# Side-chain replacements in a minibinder against an Akkermansia DUF1311 protein

The starting design is a three-helix minibinder of 73 residues that lies across a largely helical surface of a DUF1311 domain-containing protein from Akkermansia. None of the binders described here has been made or assayed, and all structures and effects on binding are predictions.

Target sequence, possibly one domain of the protein: MIFNGKMDIKIRNHMKKKTITVMMAALLGTVFAPAQEPAPVNTPGKEDPELTELTARLDESTGDRAANIVRGELFAYWDRRLNKAYQALMKYYAARSSMIAELKKSQRAWISERDVTLSFYRLCLKGGNAEVVEDGWFNVNALSLEISLIKDRCLLLEDLLVLVKDNEL

Starting design: SEEAQFEEIARILEEGIELLEEDDDDEDSEELESSTLGEAFAIIYTFAAMGDRFSGFADRLHAVQSARYLRRL

A model of the two together, with the target as the first chain:
Amino acid sequence: MIFNGKMDIKIRNHMKKKTITVMMAALLGTVFAPAQEPAPVNTPGKEDPELTELTARLDESTGDRAANIVRGELFAYWDRRLNKAYQALMKYYAARSSMIAELKKSQRAWISERDVTLSFYRLCLKGGNAEVVEDGWFNVNALSLEISLIKDRCLLLEDLLVLVKDNEL
Amino acid sequence: SEEAQFEEIARILEEGIELLEEDDDDEDSEELESSTLGEAFAIIYTFAAMGDRFSGFADRLHAVQSARYLRRL
Repeated sequence: MIFNGKMDIKIRNHMKKKTITVMMAALLGTVFAPAQEPAPVNTPGKEDPELTELTARLDESTGDRAANIVRGELFAYWDRRLNKAYQALMKYYAARSSMIAELKKSQRAWISERDVTLSFYRLCLKGGNAEVVEDGWFNVNALSLEISLIKDRCLLLEDLLVLVKDNEL
Repeated sequence: SEEAQFEEIARILEEGIELLEEDDDDEDSEELESSTLGEAFAIIYTFAAMGDRFSGFADRLHAVQSARYLRRL
């Protein structure tokens, strides 16, 4: 109908993002030989196979460079899983607008705390001197904290969802 | 040359960050944005020795991630 111009812009922007993501993945792939990973074995009722594979790849990695590639994938994994956990709680409380408001308030507070914590930790890694230039050691520790903060929040929201569902709260 | 490769890496990373920084009403791109962000962090931390060419990208990525979380509210 009359939305073709906006739809064309959205499609073009989506394709730009896909192109850049593919180019970034190609850059990461060209830094070391492609590894053939076996297909993940599904273990029903146990662990997330994607997380199990990423954890194994991190444990098997040799050197900071290979480990950082896996850490980038772990970042993306926990980011996606956190969003799913938040949206699951939003869906659970969809008919209760006051609970939605409290959930948003809680999530906003976590975002603020995360930002302050990351800022403080990065300063700690520089020995309290903001003028210190960031290096590989700094970047490994900072990325590890990024992943931990997302993971911890994700697990908290998931545990909460289980609790409220199991007790019909 | 190696220098030319680093220039191309920096160019691609800059384009990716700029796309992530844009206000985006395409909700179907969330999973793609998550992957792009993770890859951008991995590139920065993989090529930490690239020096001034990548200065400030980590701060921009953190700002992008915070903005993404706020948009999800």

The binder's first two helices cover a hydrophobic stretch formed by target M23, M24, L27 and L28, while binder D24 and E33 pair with target K17. The second helix also reaches target F75 and L143. The third surrounds target D79 with polar side chains, sets Y69 against target W110 and I111, and forms a salt bridge to target R122. Each variant is built from and compared with the incumbent, the best design so far.

1. The replacement I12->M alters a first-helix residue that rests against target M23 and L27. The variant ranks about level with the incumbent and is not retained. Methionine keeps only the M23 contact, which suggests some tolerance in the packing here.

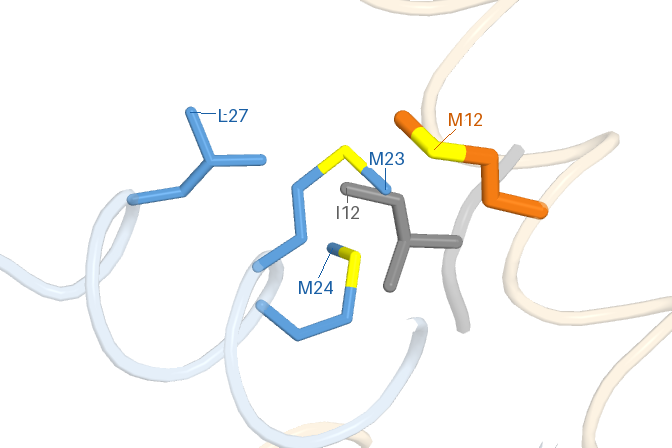
I12->M beside target M23, M24 and L27, with the old side chain gray, the new one orange and target residues blue. In every panel, a dashed line is a polar contact in that particular model; the text goes by what most predictions agree on, which may be fewer bonds.

2. In the second helix, Y45->M removes a ring lying against target N139 and L143. This variant scores far below the incumbent. It cannot be placed reliably on the target, so the cause is uncertain, but a flexible, nonpolar side chain may suit this partly polar site poorly.

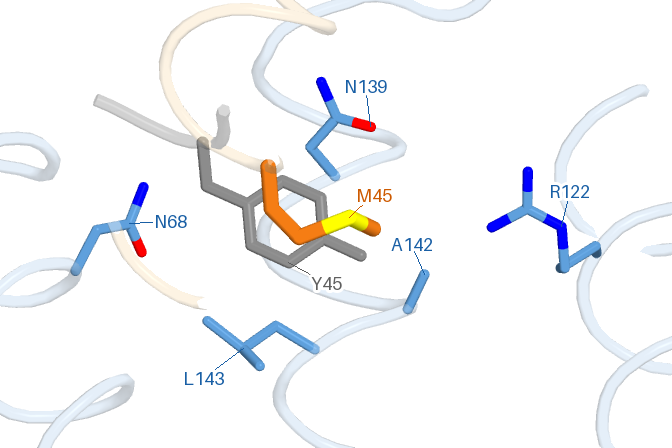
Y45->M, overlaid on the earlier design's pose, near target N68, N139 and L143.

3. R68->D reverses the charge of a third-helix residue that forms a salt bridge with target D79. The change is expected to hurt. Aspartate finds no lasting partner, and the binder shifts, gaining some contacts but drawing its I9 and I12 away from target L27. Exchanging attraction to D79 for repulsion is the likely cause.

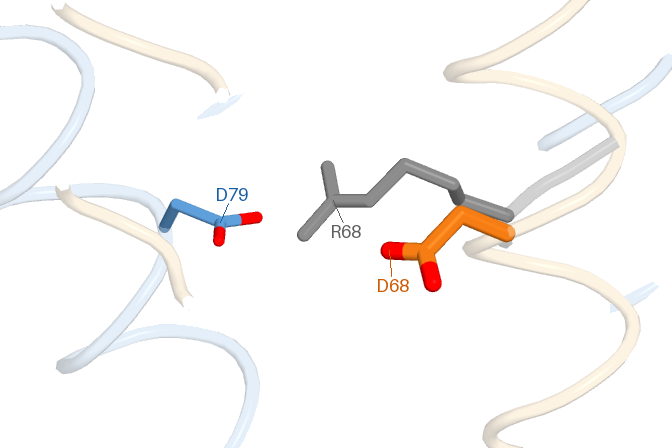
R68->D beside target D79.

4. A58->Y enlarges a third-helix residue that only grazes target R122. The variant ranks lower. Tyrosine does make fuller contact with R122, so the contacts alone do not explain the decline.

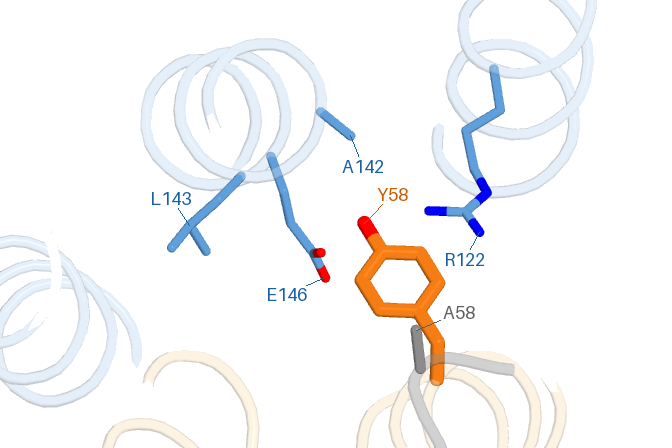
A58->Y with target R122, A142, L143 and E146.

5. Binder R72 forms a salt bridge with target D79 and a hydrogen bond with target N83, and R72->Y puts a neutral ring in its place. The result is expected to be a weaker binder. No dependable arrangement of the complex emerges, plausibly because a positive charge beside D79 is gone.

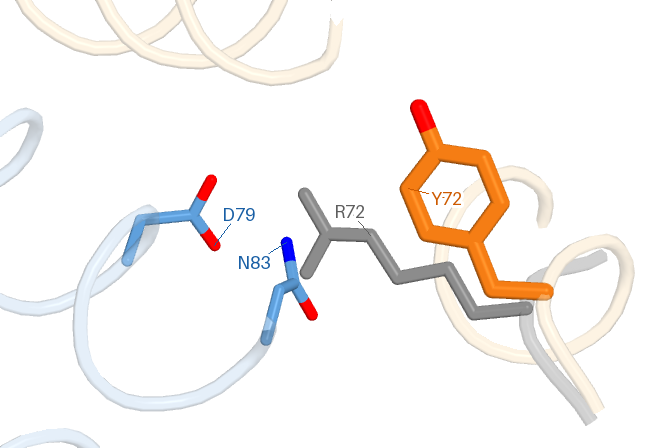
R72->Y near target D79 and N83.

6. R72->H places a smaller ring at the same position, again removing the arginine that engages target D79 and N83. It scores below the incumbent. Its placement is also uncertain, and histidine, short and mostly uncharged, probably cannot reproduce the arginine's interactions.

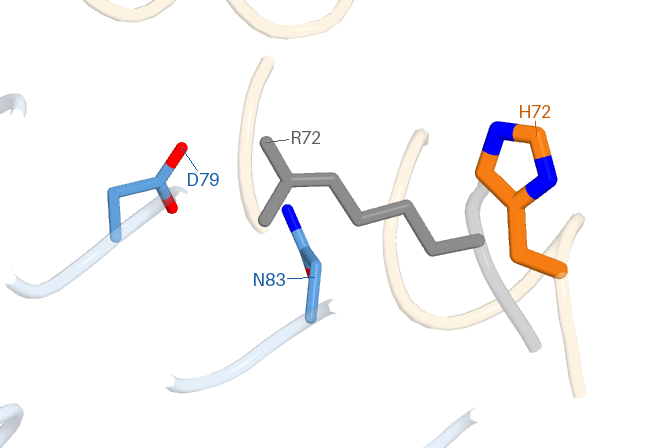
R72->H near target D79 and N83.

7. L37->I rearranges a second-helix side chain that just brushes target F75. The variant ranks higher and becomes the incumbent. Isoleucine settles against the F75 ring, although binder L19 loses touch with target I20. Since the two side chains are equal in size, the benefit probably comes from shape, with branching nearer the backbone fitting the ring better.

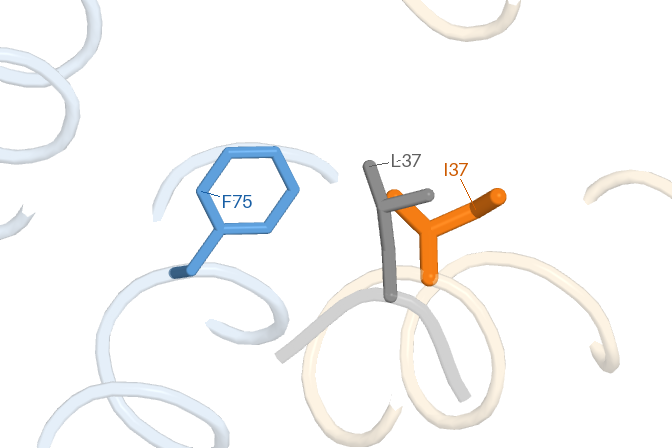
L37->I beside target F75.

8. S34->R lengthens a small second-helix residue that sits against target A76 and R80 and hydrogen-bonds to target D79. It is expected to hurt considerably. The model gives no reliable binding geometry. With the rest of the binder unchanged, a long cation may be difficult to accommodate so near R80.

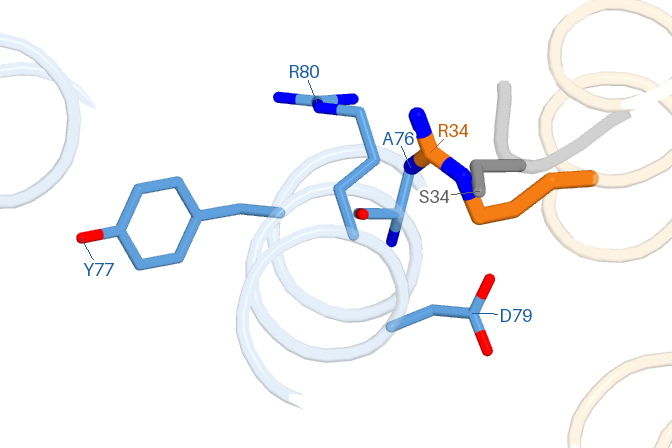
S34->R, overlaid on the earlier design's pose, with target A76, D79 and R80.

9. This variant combines E22->R, A49->G, Y69->V and L70->R. Binder E22 has no steady partner, A49 skims target D135, G136 and N139, and L70 touches target I111. Binder Y69 hydrogen-bonds to target D79 and nestles among target L82, W110, I111 and R114. The combination ranks far lower. Neither R22 nor G49 engages the target, and V69 retains only I111, while R70 adds a hydrogen bond to target S112 and a salt bridge to target D115. Losing the tyrosine's packing is a plausible cause, though no replacement is isolated.

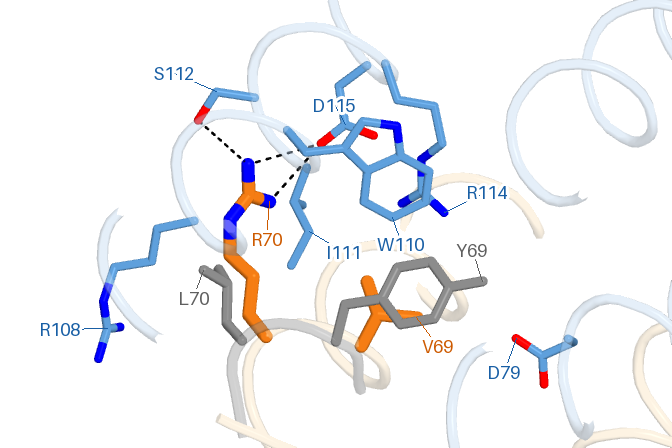
Y69->V and L70->R among target D79, W110, I111, S112, R114 and D115.

10. D59->E adds a methylene to the third-helix acid paired with target R122. The variant scores well below the incumbent. The salt bridge disappears, while binder T46 and F47 pick up target F32. Charge is conserved, so the longer side chain seems to misplace its carboxylate in this particular setting.

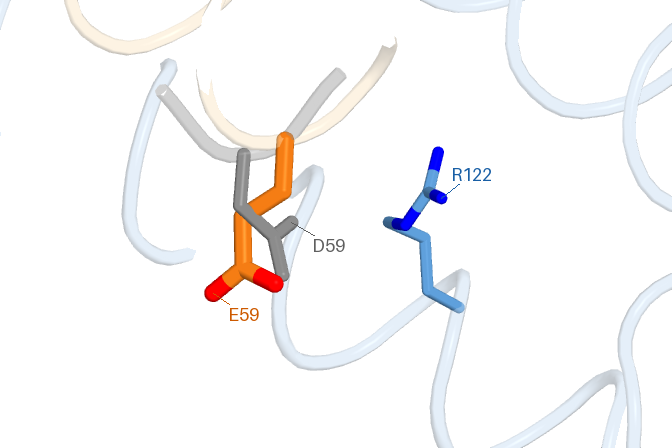
D59->E beside target R122.

11. E30->Q, L32->Y, Y69->V and R72->K are made together. Binder E30 lightly meets target N83, L32 leans on target K17, Y69 occupies the patch around target W110, and R72 engages target D79 and N83. A much weaker binder is expected. There is no trustworthy model of the complex and the blame cannot be divided, although this variant, like variant 9, gives up the tyrosine's broad contact.

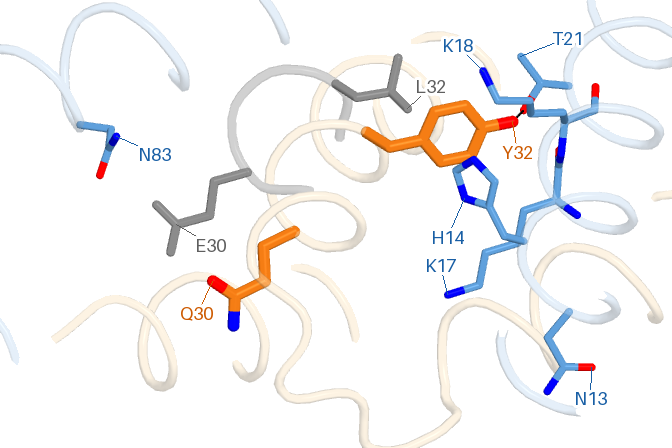
L32->Y and E30->Q with target H14, K17, K18, T21 and N83.

12. A42->R replaces a second-helix alanine in glancing contact with target N68, I69 and G72. It ranks far below the incumbent. The binder has no well-defined position, perhaps because the helices approach too closely here to admit a large charged group.

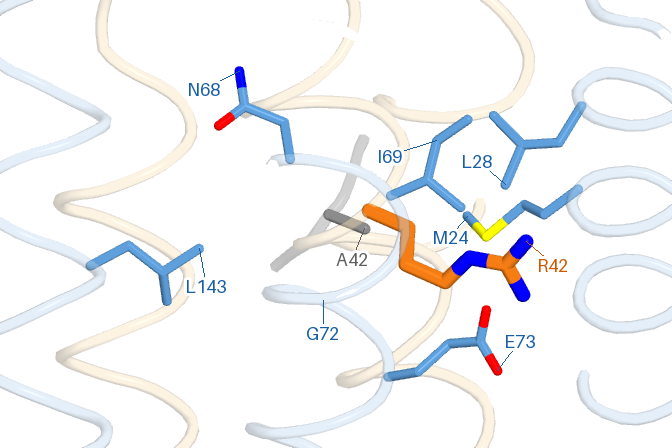
A42->R among target L28, N68, I69 and G72.

13. L70->D puts an acid where leucine lies against target I111. The replacement is expected to hurt badly. The resulting placement is unreliable, but aspartate would probably give up hydrophobic contact and bring a like charge near target D115.

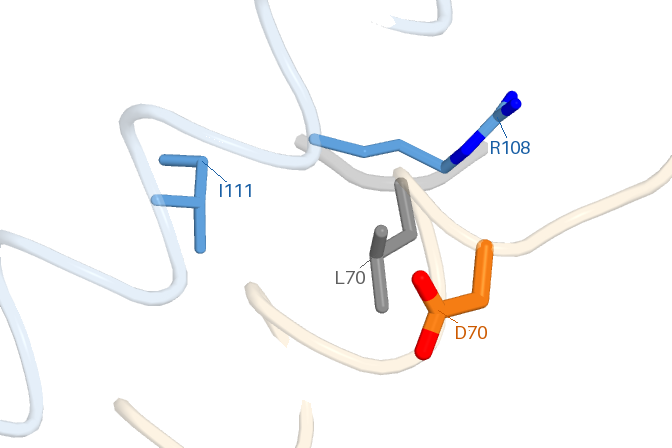
L70->D near target R108 and I111.

14. S34->N modestly enlarges the serine that touches target A76 and R80 and hydrogen-bonds to target D79. The variant scores far below the incumbent. Asparagine bonds to the A76 backbone and still touches D79, but the hydrogen bond to that acid and the R80 contact are lost. A polar interaction with D79 may be what matters at this position.

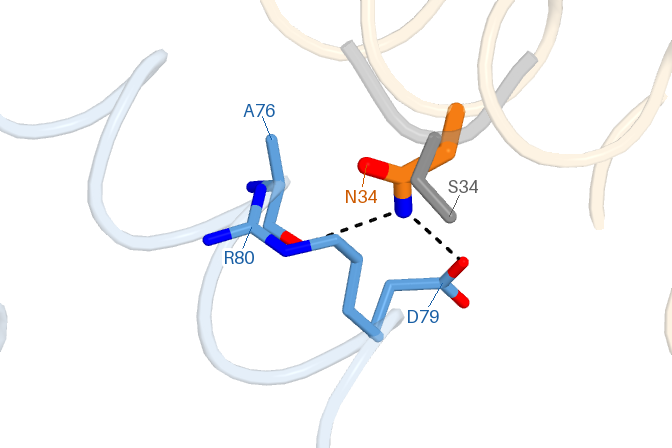
S34->N with target A76, D79 and R80.

15. Y45->N shortens a residue that, in the incumbent, contacts target N139, A142 and L143 and hydrogen-bonds to target E146. This variant is expected to be a stronger binder and becomes the incumbent, carrying I37 with it. Asparagine fits against target N68 and N139, with a backbone hydrogen bond to N68. Elsewhere, binder L19 regains target I20 and binder I43 reaches target L27, while binder H62 loses its packing against E146. Given the result with methionine, a compact polar group seems to suit these neighboring amides.

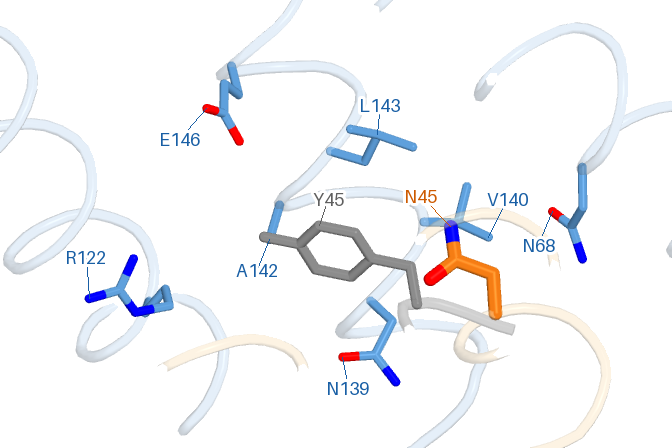
Y45->N among target N68, N139, V140, L143 and E146.

16. S34->R, E39->L, A49->G and D59->E are made together. Binder S34 touches target A76 and hydrogen-bonds to target D79, E39 lies on target M24, A25 and L28, A49 has no steady partner, and D59 pairs with target R122. The variant scores above the incumbent, and all four replacements are carried forward. Binder R34 forms a salt bridge with D79 despite the nearby charge of target R80, L39 covers M24 and A25, G49 skims target D135 and G136, and E59 keeps the R122 bridge. Binder E31 also gains a salt bridge with R80. Leucine plausibly suits its nonpolar surroundings better than glutamate, but no single replacement can be credited. S34->R and D59->E each ranked far lower alone, so their effects apparently depend on the accompanying changes or on binder N45.

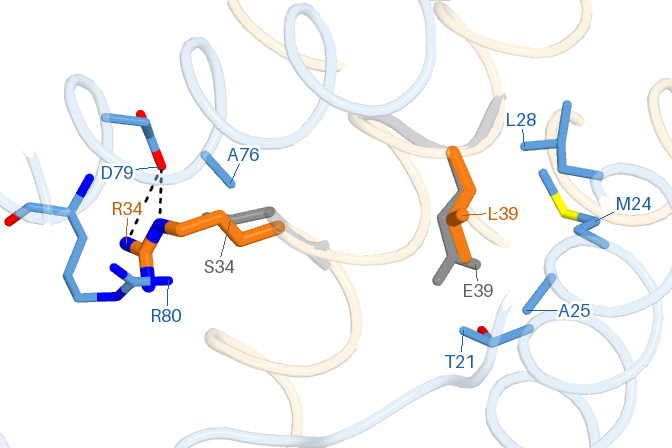
S34->R and E39->L with target M24, A25, L28, A76, D79 and R80.

17. I43->Y introduces a ring where isoleucine meets target M24 and L28. The variant ranks much lower. Tyrosine contacts target R65 instead, and the links from binder S29 to target H14 and from binder E31 to target R80 are lost. The ring is probably too bulky for the original site, and new contacts with target K17 and M24 elsewhere do not appear to compensate.

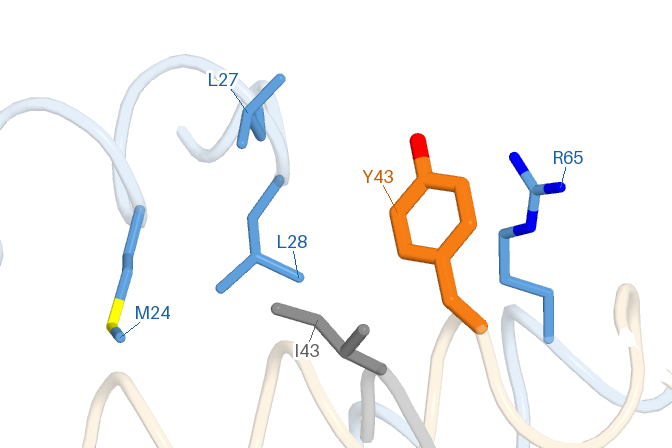
I43->Y with target M24, L27, L28 and R65.

18. This variant combines D25->E, G38->E, F41->V and N45->A. Binder D25 has no steady partner, G38 grazes target G72 and F75, F41 rests on target F75 and L143, and N45 meets target N68, N139 and V140. It is expected to be a far weaker binder. Binder E25 stays free, E38 presses on target G72, E73 and A76, V41 keeps the ring's partners and adds G72, and A45 retains only N68. An acid beside E73 and smaller side chains at binder positions 41 and 45 could all contribute, but their effects cannot be separated.

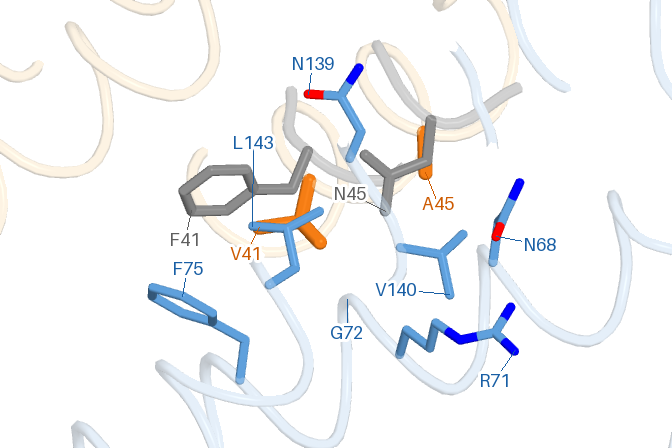
N45->A and F41->V among target N68, G72, F75, N139, V140 and L143.

The best design overall is variant 16, which ranks far above the starting design and has a confidently predicted interface. It carries S34->R, L37->I, E39->L, Y45->N, A49->G and D59->E.

Final design: SEEAQFEEIARILEEGIELLEEDDDDEDSEELERSTIGLAFAIINTFAGMGDRFSGFAERLHAVQSARYLRRL

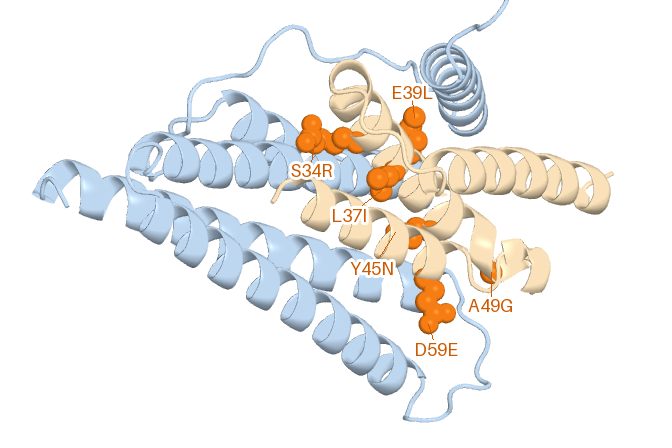
The whole final complex, with the target pale blue, the binder pale orange and side chains that differ from the start shown as orange spheres.

The predictions favor a binder that surrounds target D79 with positive charge and hydrogen-bond donors, particularly arginines at binder positions 68 and 72. Beside these, they favor leucine at 70 against target I111 and probably tyrosine at 69, which was replaced only alongside other changes. The second helix does best with isoleucine at 37 against target F75, isoleucine at 43 against target M24 and L28, a small residue at 42, and a compact amide at 45 between target N68 and N139. An acid at binder position 59 is favored when it can pair with target R122.

Arginine at 34, leucine at 39, glycine at 49 and glutamate at 59 are supported only as a set. The binder changes that the predictions disfavor include acids at 68 or 70, rings at 43, 58 or 72, arginine at 42, methionine at 45 and asparagine at 34.